# A minibinder for Klosneuvirinae translation initiation factor 1

The binder covers a mixed surface on translation initiation factor 1 from an unclassified Klosneuvirinae virus: a hydrophobic patch bordered by lysines, a loop bearing glutamates, and the N-terminal segment. All structures here are models, and every verdict on binding comes from a prediction rather than a measurement.

Target sequence: MTSQNIDQCEIHIKIKKRTGNTYLTYVENLDKIELSKGENVNEFLKKITKFFKKSFMCGAFIEENEKGSKIIVMNGDHRQKLKELLIDKKIVQENQIKIHGF

Starting design, a helical minibinder of 92 residues: MKELERYLERAADLAAELYSAAKAGDRERLKSLLIDTNATIVRFRRAVEQERERAERNGESEEKMDEVGFFEFLADRYEGILEKFEKYYRNN

Predicted structure:
Amino acid sequence: MTSQNIDQCEIHIKIKKRTGNTYLTYVENLDKIELSKGENVNEFLKKITKFFKKSFMCGAFIEENEKGSKIIVMNGDHRQKLKELLIDKKIVQENQIKIHGF
Amino acid sequence: MKELERYLERAADLAAELYSAAKAGDRERLKSLLIDTNATIVRFRRAVEQERERAERNGESEEKMDEVGFFEFLADRYEGILEKFEKYYRNN
């Protein structure tokens, strides 16, 4: 068997310039992580978005891209601290996270 | 909450080992890890339930209840990984 059947999803953390020196942080592919059978991925995304809001004291919301995937959008540039949080809280492993610049 | 953190660390370690054993084609190690992971998740979920009951009984804050709920989500996550590797093991 190839490793494709058991590969981990990649979590992408990107920024986009909003205005002036302000940024939005985009978190992609959290809707693709493994969850137990029967769990609602939308409820998971709501819970983790709430967690991000509290942890970074920022606005955050869920957006759907043109391919139907769900993305978490956060006010500010939280790339490094978000990576650290996801790893520290054991939500994902470090090798799953890819940080992108602008 | 230290007990919940210990179960979570154990589950994360087991998940990493599951990936390693599968990539190595080590079927006996994979089977052993599946057994250990299943037991860990059962205990983790029980510990989450006990903590929720304790927090409710003691009238603890909404912040504490949110934290317990987050551990429950993490149990769901690692059970999802377990289910993936159980399916992989059956099919290989």

At the start, binder helix 3 supplies most of the interface. Its F70, F73 and L74 cover the target's F44, F51 and I91, while its R77 and K84 pair with target E34. Helix 1 adds packing against target K90 and Q8. Each variant is made from the incumbent, the best design so far, and compared with it.

## R77I

With R77I, in helix 3, computed binding goes down sharply. The binder's arginine lies against target I33 and I91, forms a salt bridge with E34, and hydrogen bonds to Q96 and the backbone of I91. Isoleucine is hydrophobic but has neither that reach nor a polar tip, which may explain the loss. The variant cannot be placed reliably on the target, and the starting design remains the incumbent.

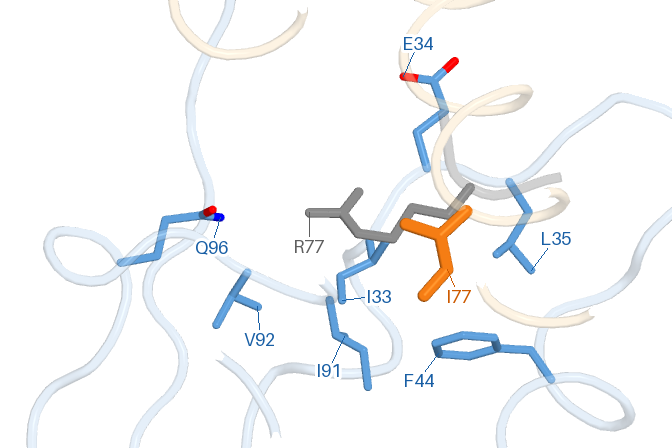
R77I near target I33, E34, I91 and Q96, with the old side chain in gray, the new one in orange and target residues in blue. Here and below, any dashes link polar atoms that lie close in one sampled model; the discussion ignores those that don't recur across predictions.

## E63D

E63D shortens an acidic side chain in helix 3, and computed binding goes up. The glutamate only grazes target K54, whereas the aspartate forms a salt bridge with it. Since the charge is unchanged, the benefit probably comes from better placement of the carboxylate. Binder F73 also gains contact with target I33. E63D is carried forward.

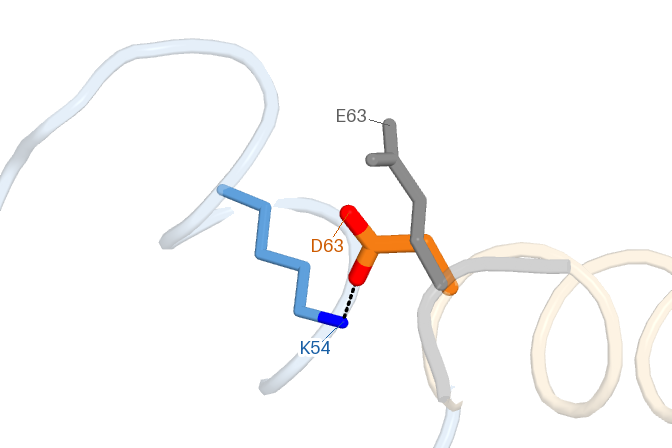
E63D beside target K54.

## L8M

L8M, in helix 1, sends computed binding far down. Binder L8 rests against target K90, and with methionine the model finds no dependable arrangement of the complex. A branched leucine may support the lysine's hydrocarbon stem better than a flexible methionine does, though the contacts do not explain so large a loss. L8 stays.

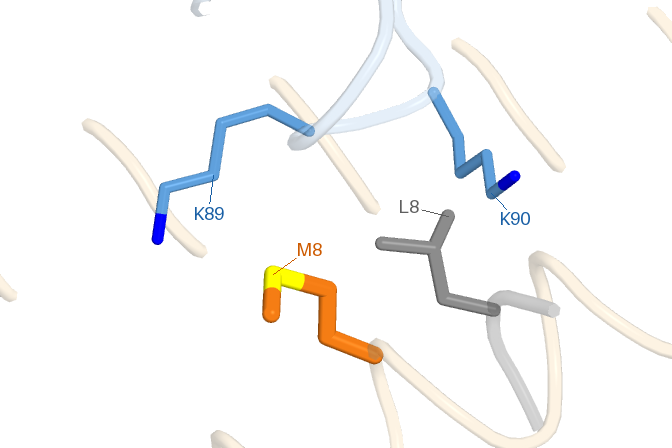
L8M beside target K89 and K90.

## R77A

When R77A trims the arginine to a methyl group, computed binding goes down steeply. In the incumbent, this binder residue touches target I33 and I91, pairs with E34 and hydrogen bonds to the I91 backbone. The variant's position is uncertain, but alanine could hardly span those partners. Together with R77I, this suggests that a nonpolar side chain, small or branched, is not enough here. The arginine is retained.

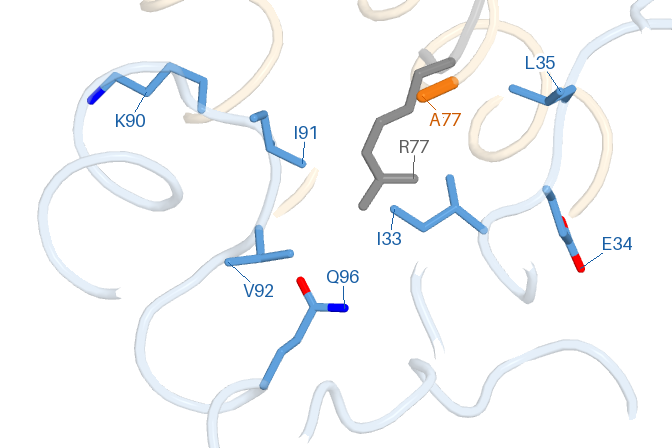
R77A with target I33, E34, I91 and Q96 nearby.

## L74I

For L74I, in helix 3, computed binding goes down. Both isomers sit against target I91, but binder F73 loses its contact with target I33. Isoleucine branches closer to the backbone and may nudge the neighboring packing out of place. The incumbent keeps L74.

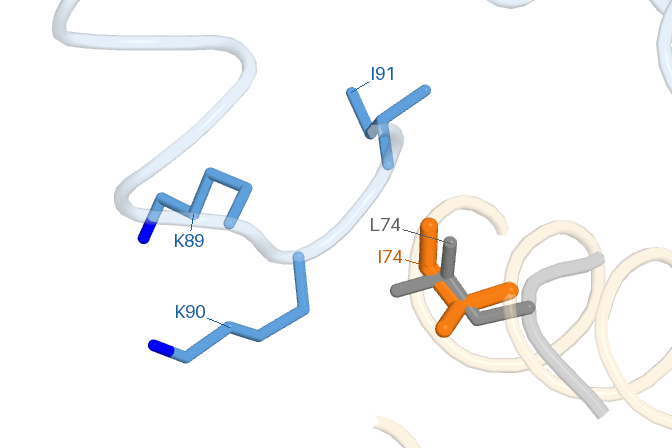
L74I next to target K89, K90 and I91.

## F73Y

F73Y adds a hydroxyl to a helix 3 ring, and computed binding goes down by a wide margin. The phenylalanine nestles among target I33, L35 and F44, all hydrophobic. The tyrosine variant yields no trustworthy model of the complex. Its hydroxyl may crowd the site or be buried without a hydrogen-bond partner, and the substitution is dropped.

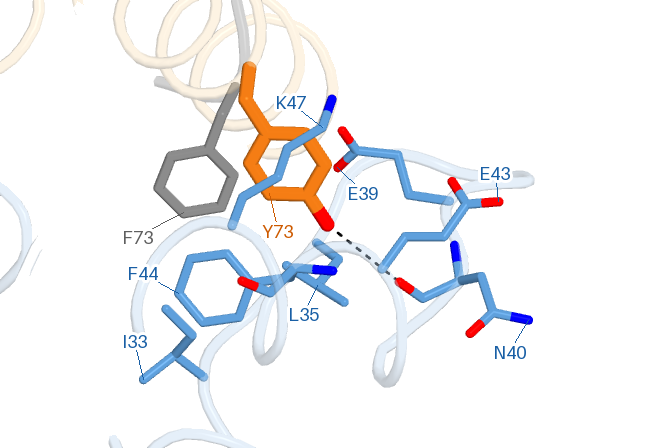
F73Y among target I33, L35, F44 and K47.

## I81V

Computed binding goes up with I81V, in helix 3. Valine keeps the isoleucine's contact with target E34 despite being a carbon smaller. Elsewhere, binder A12 gains a backbone hydrogen bond to target Q93, while binder F73 loses touch with target I33 and L35. These distant changes suggest that the smaller residue lets the binder settle differently. V81 joins D63 in the incumbent.

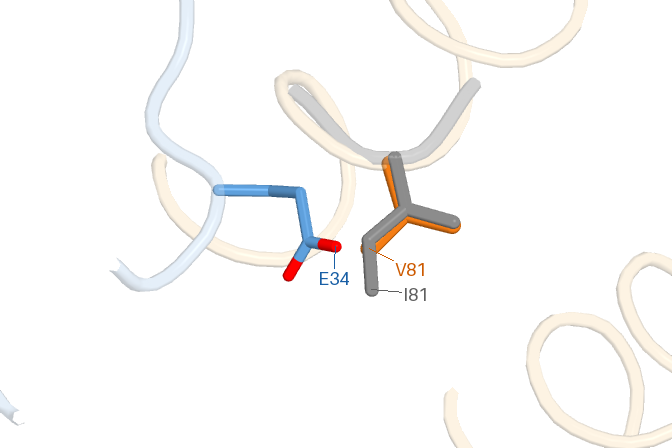
I81V beside target E34.

## E9F+K23F+R77V

The combination E9F+K23F+R77V takes computed binding far down. In the incumbent's helix 1, E9 leans on target K90 and K23 has no stable partner, while R77 in helix 3 engages target I33, E34 and I91. All three charged residues become hydrophobic, and no clear binding arrangement emerges. The earlier arginine substitutions make R77V a likely contributor, but the phenylalanines' effects cannot be separated from it. None is kept.

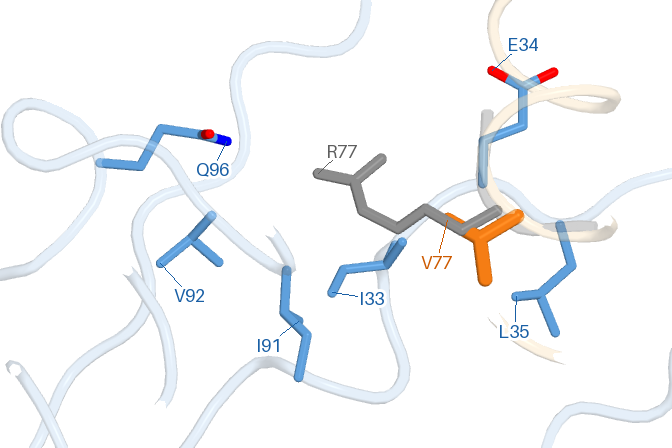
R77V near target I33, E34, I91 and Q96.

## A15E+F70L

With A15E+F70L, computed binding goes up. In helix 1, A15 scarcely reaches target Q93, whereas glutamate hydrogen bonds to it, at the price of sitting near the like charge of target E34. In helix 3, leucine keeps the phenylalanine's contact with target F51 but gives up I91.

Target K50 gains a salt bridge from binder E62 and packing from binder D66. Meanwhile, target E34 loses its salt bridge with binder R77 and its packing with binder K84, so that particular bridge appears dispensable. Both substitutions are carried forward, and neither can be credited alone.

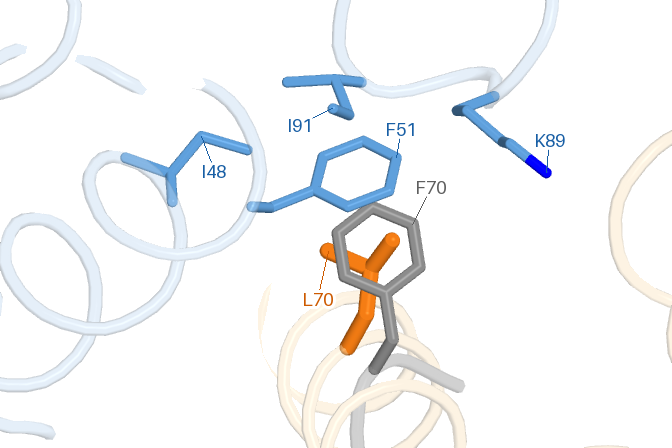
F70L among target I48, F51, K89 and I91.

## D66E+R77Y

D66E+R77Y changes two helix 3 residues, and computed binding goes down heavily. Binder D66 bridges target K50 and K54, and binder R77 still lies along target I33 and I91, bonding to the latter's backbone. The variant's placement is too uncertain to assign contacts. Tyrosine probably cannot reproduce the arginine's geometry, though the longer acid at 66 could also contribute. The incumbent stands.

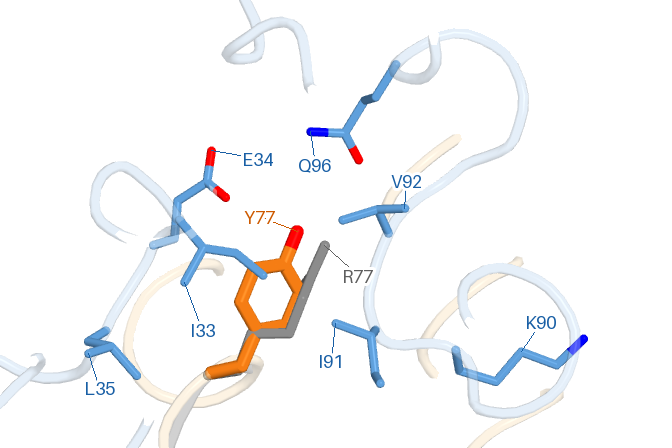
R77Y, with the variant superimposed on the earlier design's pose, near target I33, E34, I91 and Q96.

## A12D+A16Y+F73V

Under A12D+A16Y+F73V, computed binding goes down. In helix 1, D12 keeps the alanine's contacts with target K90 and Q93 and adds a hydrogen bond to Q93. Y16, like the alanine before it, only brushes Q93. In helix 3, valine retains target F44 but exchanges I33 and L35, which F73 again touches in the incumbent, for K47.

Binder E72 gains a salt bridge with target K47 and binder K84 regains packing with target E34, while binder E9 leaves target K90. These mixed changes do not identify a cause, and all three substitutions are set aside.

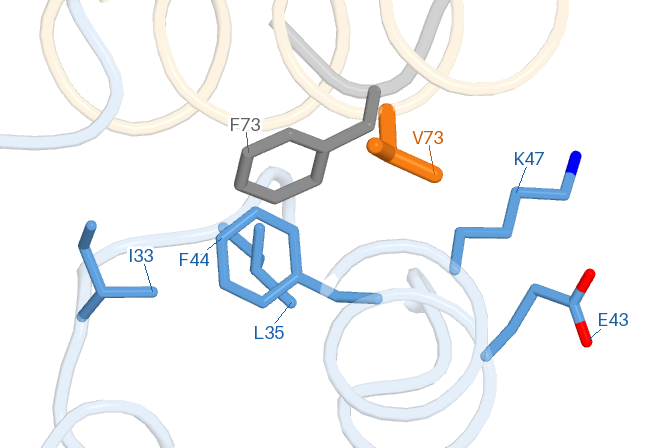
F73V among target I33, L35, F44 and K47.

## L8F+E9R+D76W

L8F+E9R+D76W drives computed binding a long way down. Binder F8 still meets target K90, but where E9 packed against that lysine, R9 brings a positive charge close to it. In helix 3, W76 preserves the backbone hydrogen bond with target S36 and the contact with E39, while removing an acid from beside E39. Repulsion at K90 is a plausible cause, as is the bulk of either aromatic residue. The incumbent is unchanged.

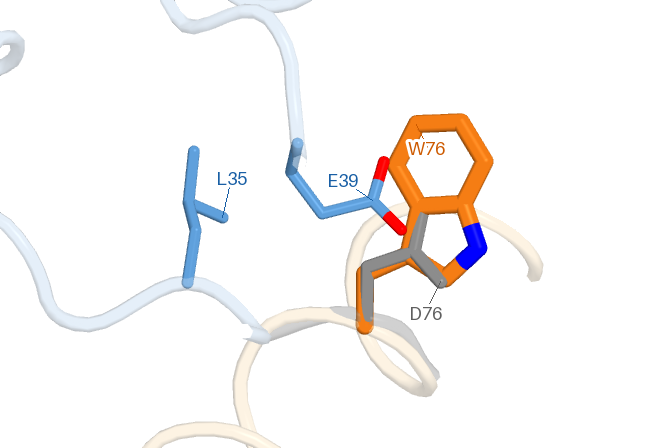
D76W beside target L35 and E39.

## K84H

With K84H, late in helix 3, computed binding goes down sharply. The lysine lies against target I6, hydrogen bonds to the D7 backbone and forms a salt bridge with E34. Histidine touches I6 and E34 but makes neither polar interaction, presumably because it is shorter and mostly uncharged. Target E34 also loses its hydrogen bond with binder Y19 and its packing with binder V81. Relief of its like-charge contact with binder E15 evidently does not compensate, and K84 stays.

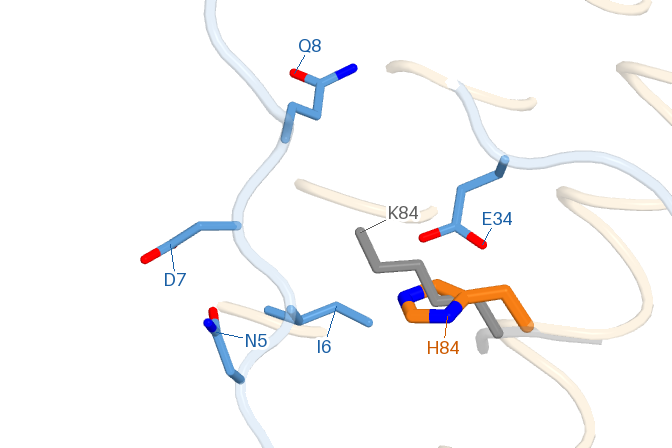
K84H near target I6, D7, Q8 and E34.

## F73A

F73A removes the ring from this helix 3 position, and computed binding goes up. Alanine gives up target I33 and L35, keeps F44 and adds K47. Binder E72 gains a salt bridge with target K47 and binder K84 packs against target E34, while binder E62 loses its bridge to target K50.

A small residue may let the helix seat more comfortably, which would also fit the loss with tyrosine. Valine makes much the same contacts as alanine in a variant that fares worse, but two other substitutions accompany it there. A73 enters the incumbent.

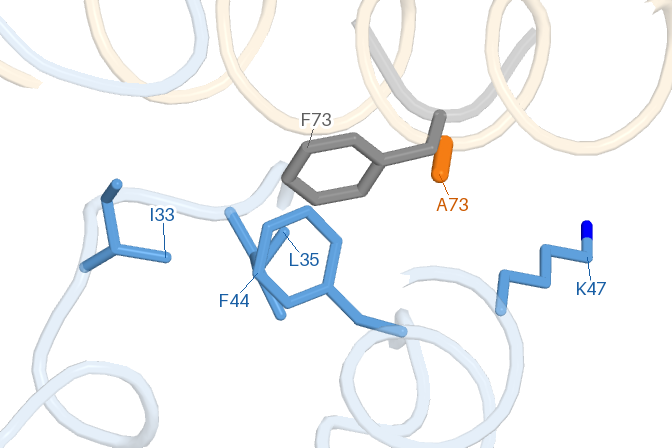
F73A among target I33, L35, F44 and K47.

## A12S

A12S, in helix 1, leaves computed binding about level. Serine preserves the contact with target K90 and the backbone hydrogen bond to Q93, and adds another bond to Q93. That bond may only repay the cost of taking the hydroxyl out of water. The incumbent keeps A12.

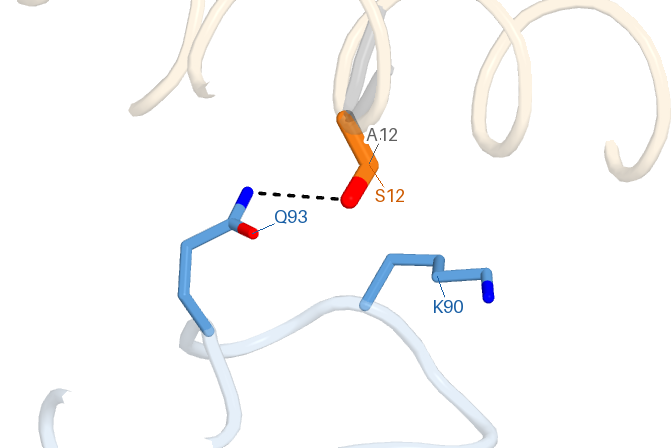
A12S beside target K90 and Q93.

## K23R+E62Q+D76A

With K23R+E62Q+D76A, computed binding goes up. In helix 1, K23 only skims target I6 and D7, whereas arginine hydrogen bonds to the I6 backbone. In helix 3, Q62 remains as marginal to target K54 as E62 was. A76 keeps the backbone hydrogen bond with target S36 and the packing against E39, without holding a negative charge beside that glutamate.

Binder E83 also gains a hydrogen bond to target S36, and binder Y19 loses contact with target D7. Reduced repulsion and the new hydrogen bonds could each help, but their shares are unknown. All three substitutions are kept.

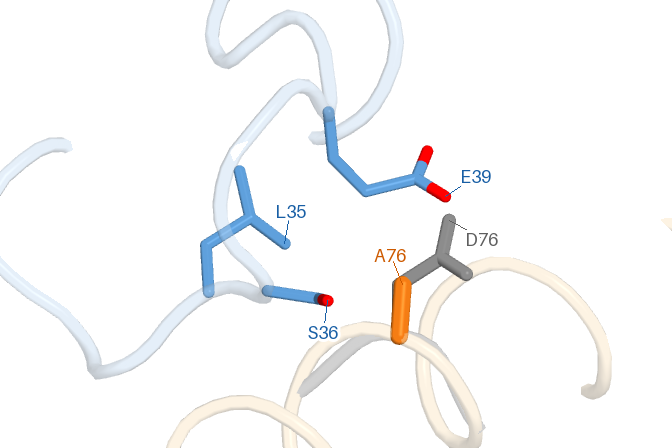
D76A next to target L35, S36 and E39.

## A15E+K23R+E62Q+E63D+F70L+F73A+D76A+I81V

The best design overall carries these eight substitutions. Its computed binding is far above that of the starting design, and its interface is predicted with confidence.

Final sequence: MKELERYLERAADLEAELYSAARAGDRERLKSLLIDTNATIVRFRRAVEQERERAERNGESQDKMDEVGLFEALAARYEGVLEKFEKYYRNN

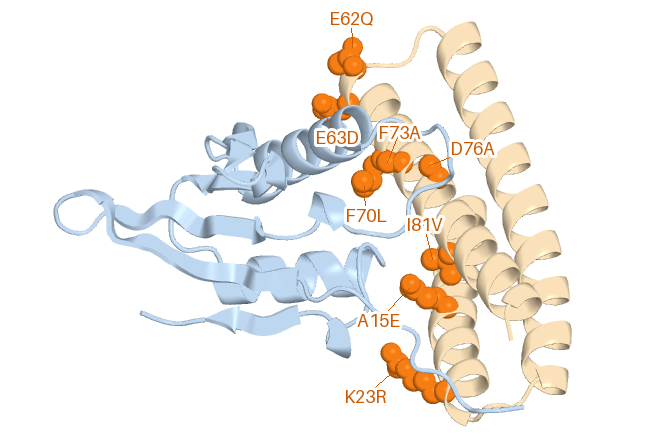
The whole final complex, with the target in pale blue, the binder in pale orange and side chains that differ from the start as orange spheres.

## What this target wants from a binder

The predictions favor an interface carried by helix 3, with long, positively charged side chains at binder positions 77 and 84. R77 covers target I33 and I91 and bonds to the I91 backbone, while K84 links the target's N-terminal segment to E34. Every variant replacing either residue has far lower computed binding.

Toward target K50 and K54, the models favor acidic residues, with aspartate preferred at binder position 63 and retained at 66. Nonpolar contacts appear to depend more on fit than on bulk: alanine at 73, leucine at 74, valine at 81 and, in helix 1, leucine at 8 are each supported by single substitutions. Binder E15, R23, Q62, L70 and A76 are favored only as members of combinations.

The changes to avoid, on these predictions, are loss of R77 or K84, tyrosine at 73, methionine at 8 and isoleucine at 74. Like charges beside target K90 or E39 are also suspect, though never tested alone. An added hydrogen bond, as serine at 12 shows, need not raise computed binding.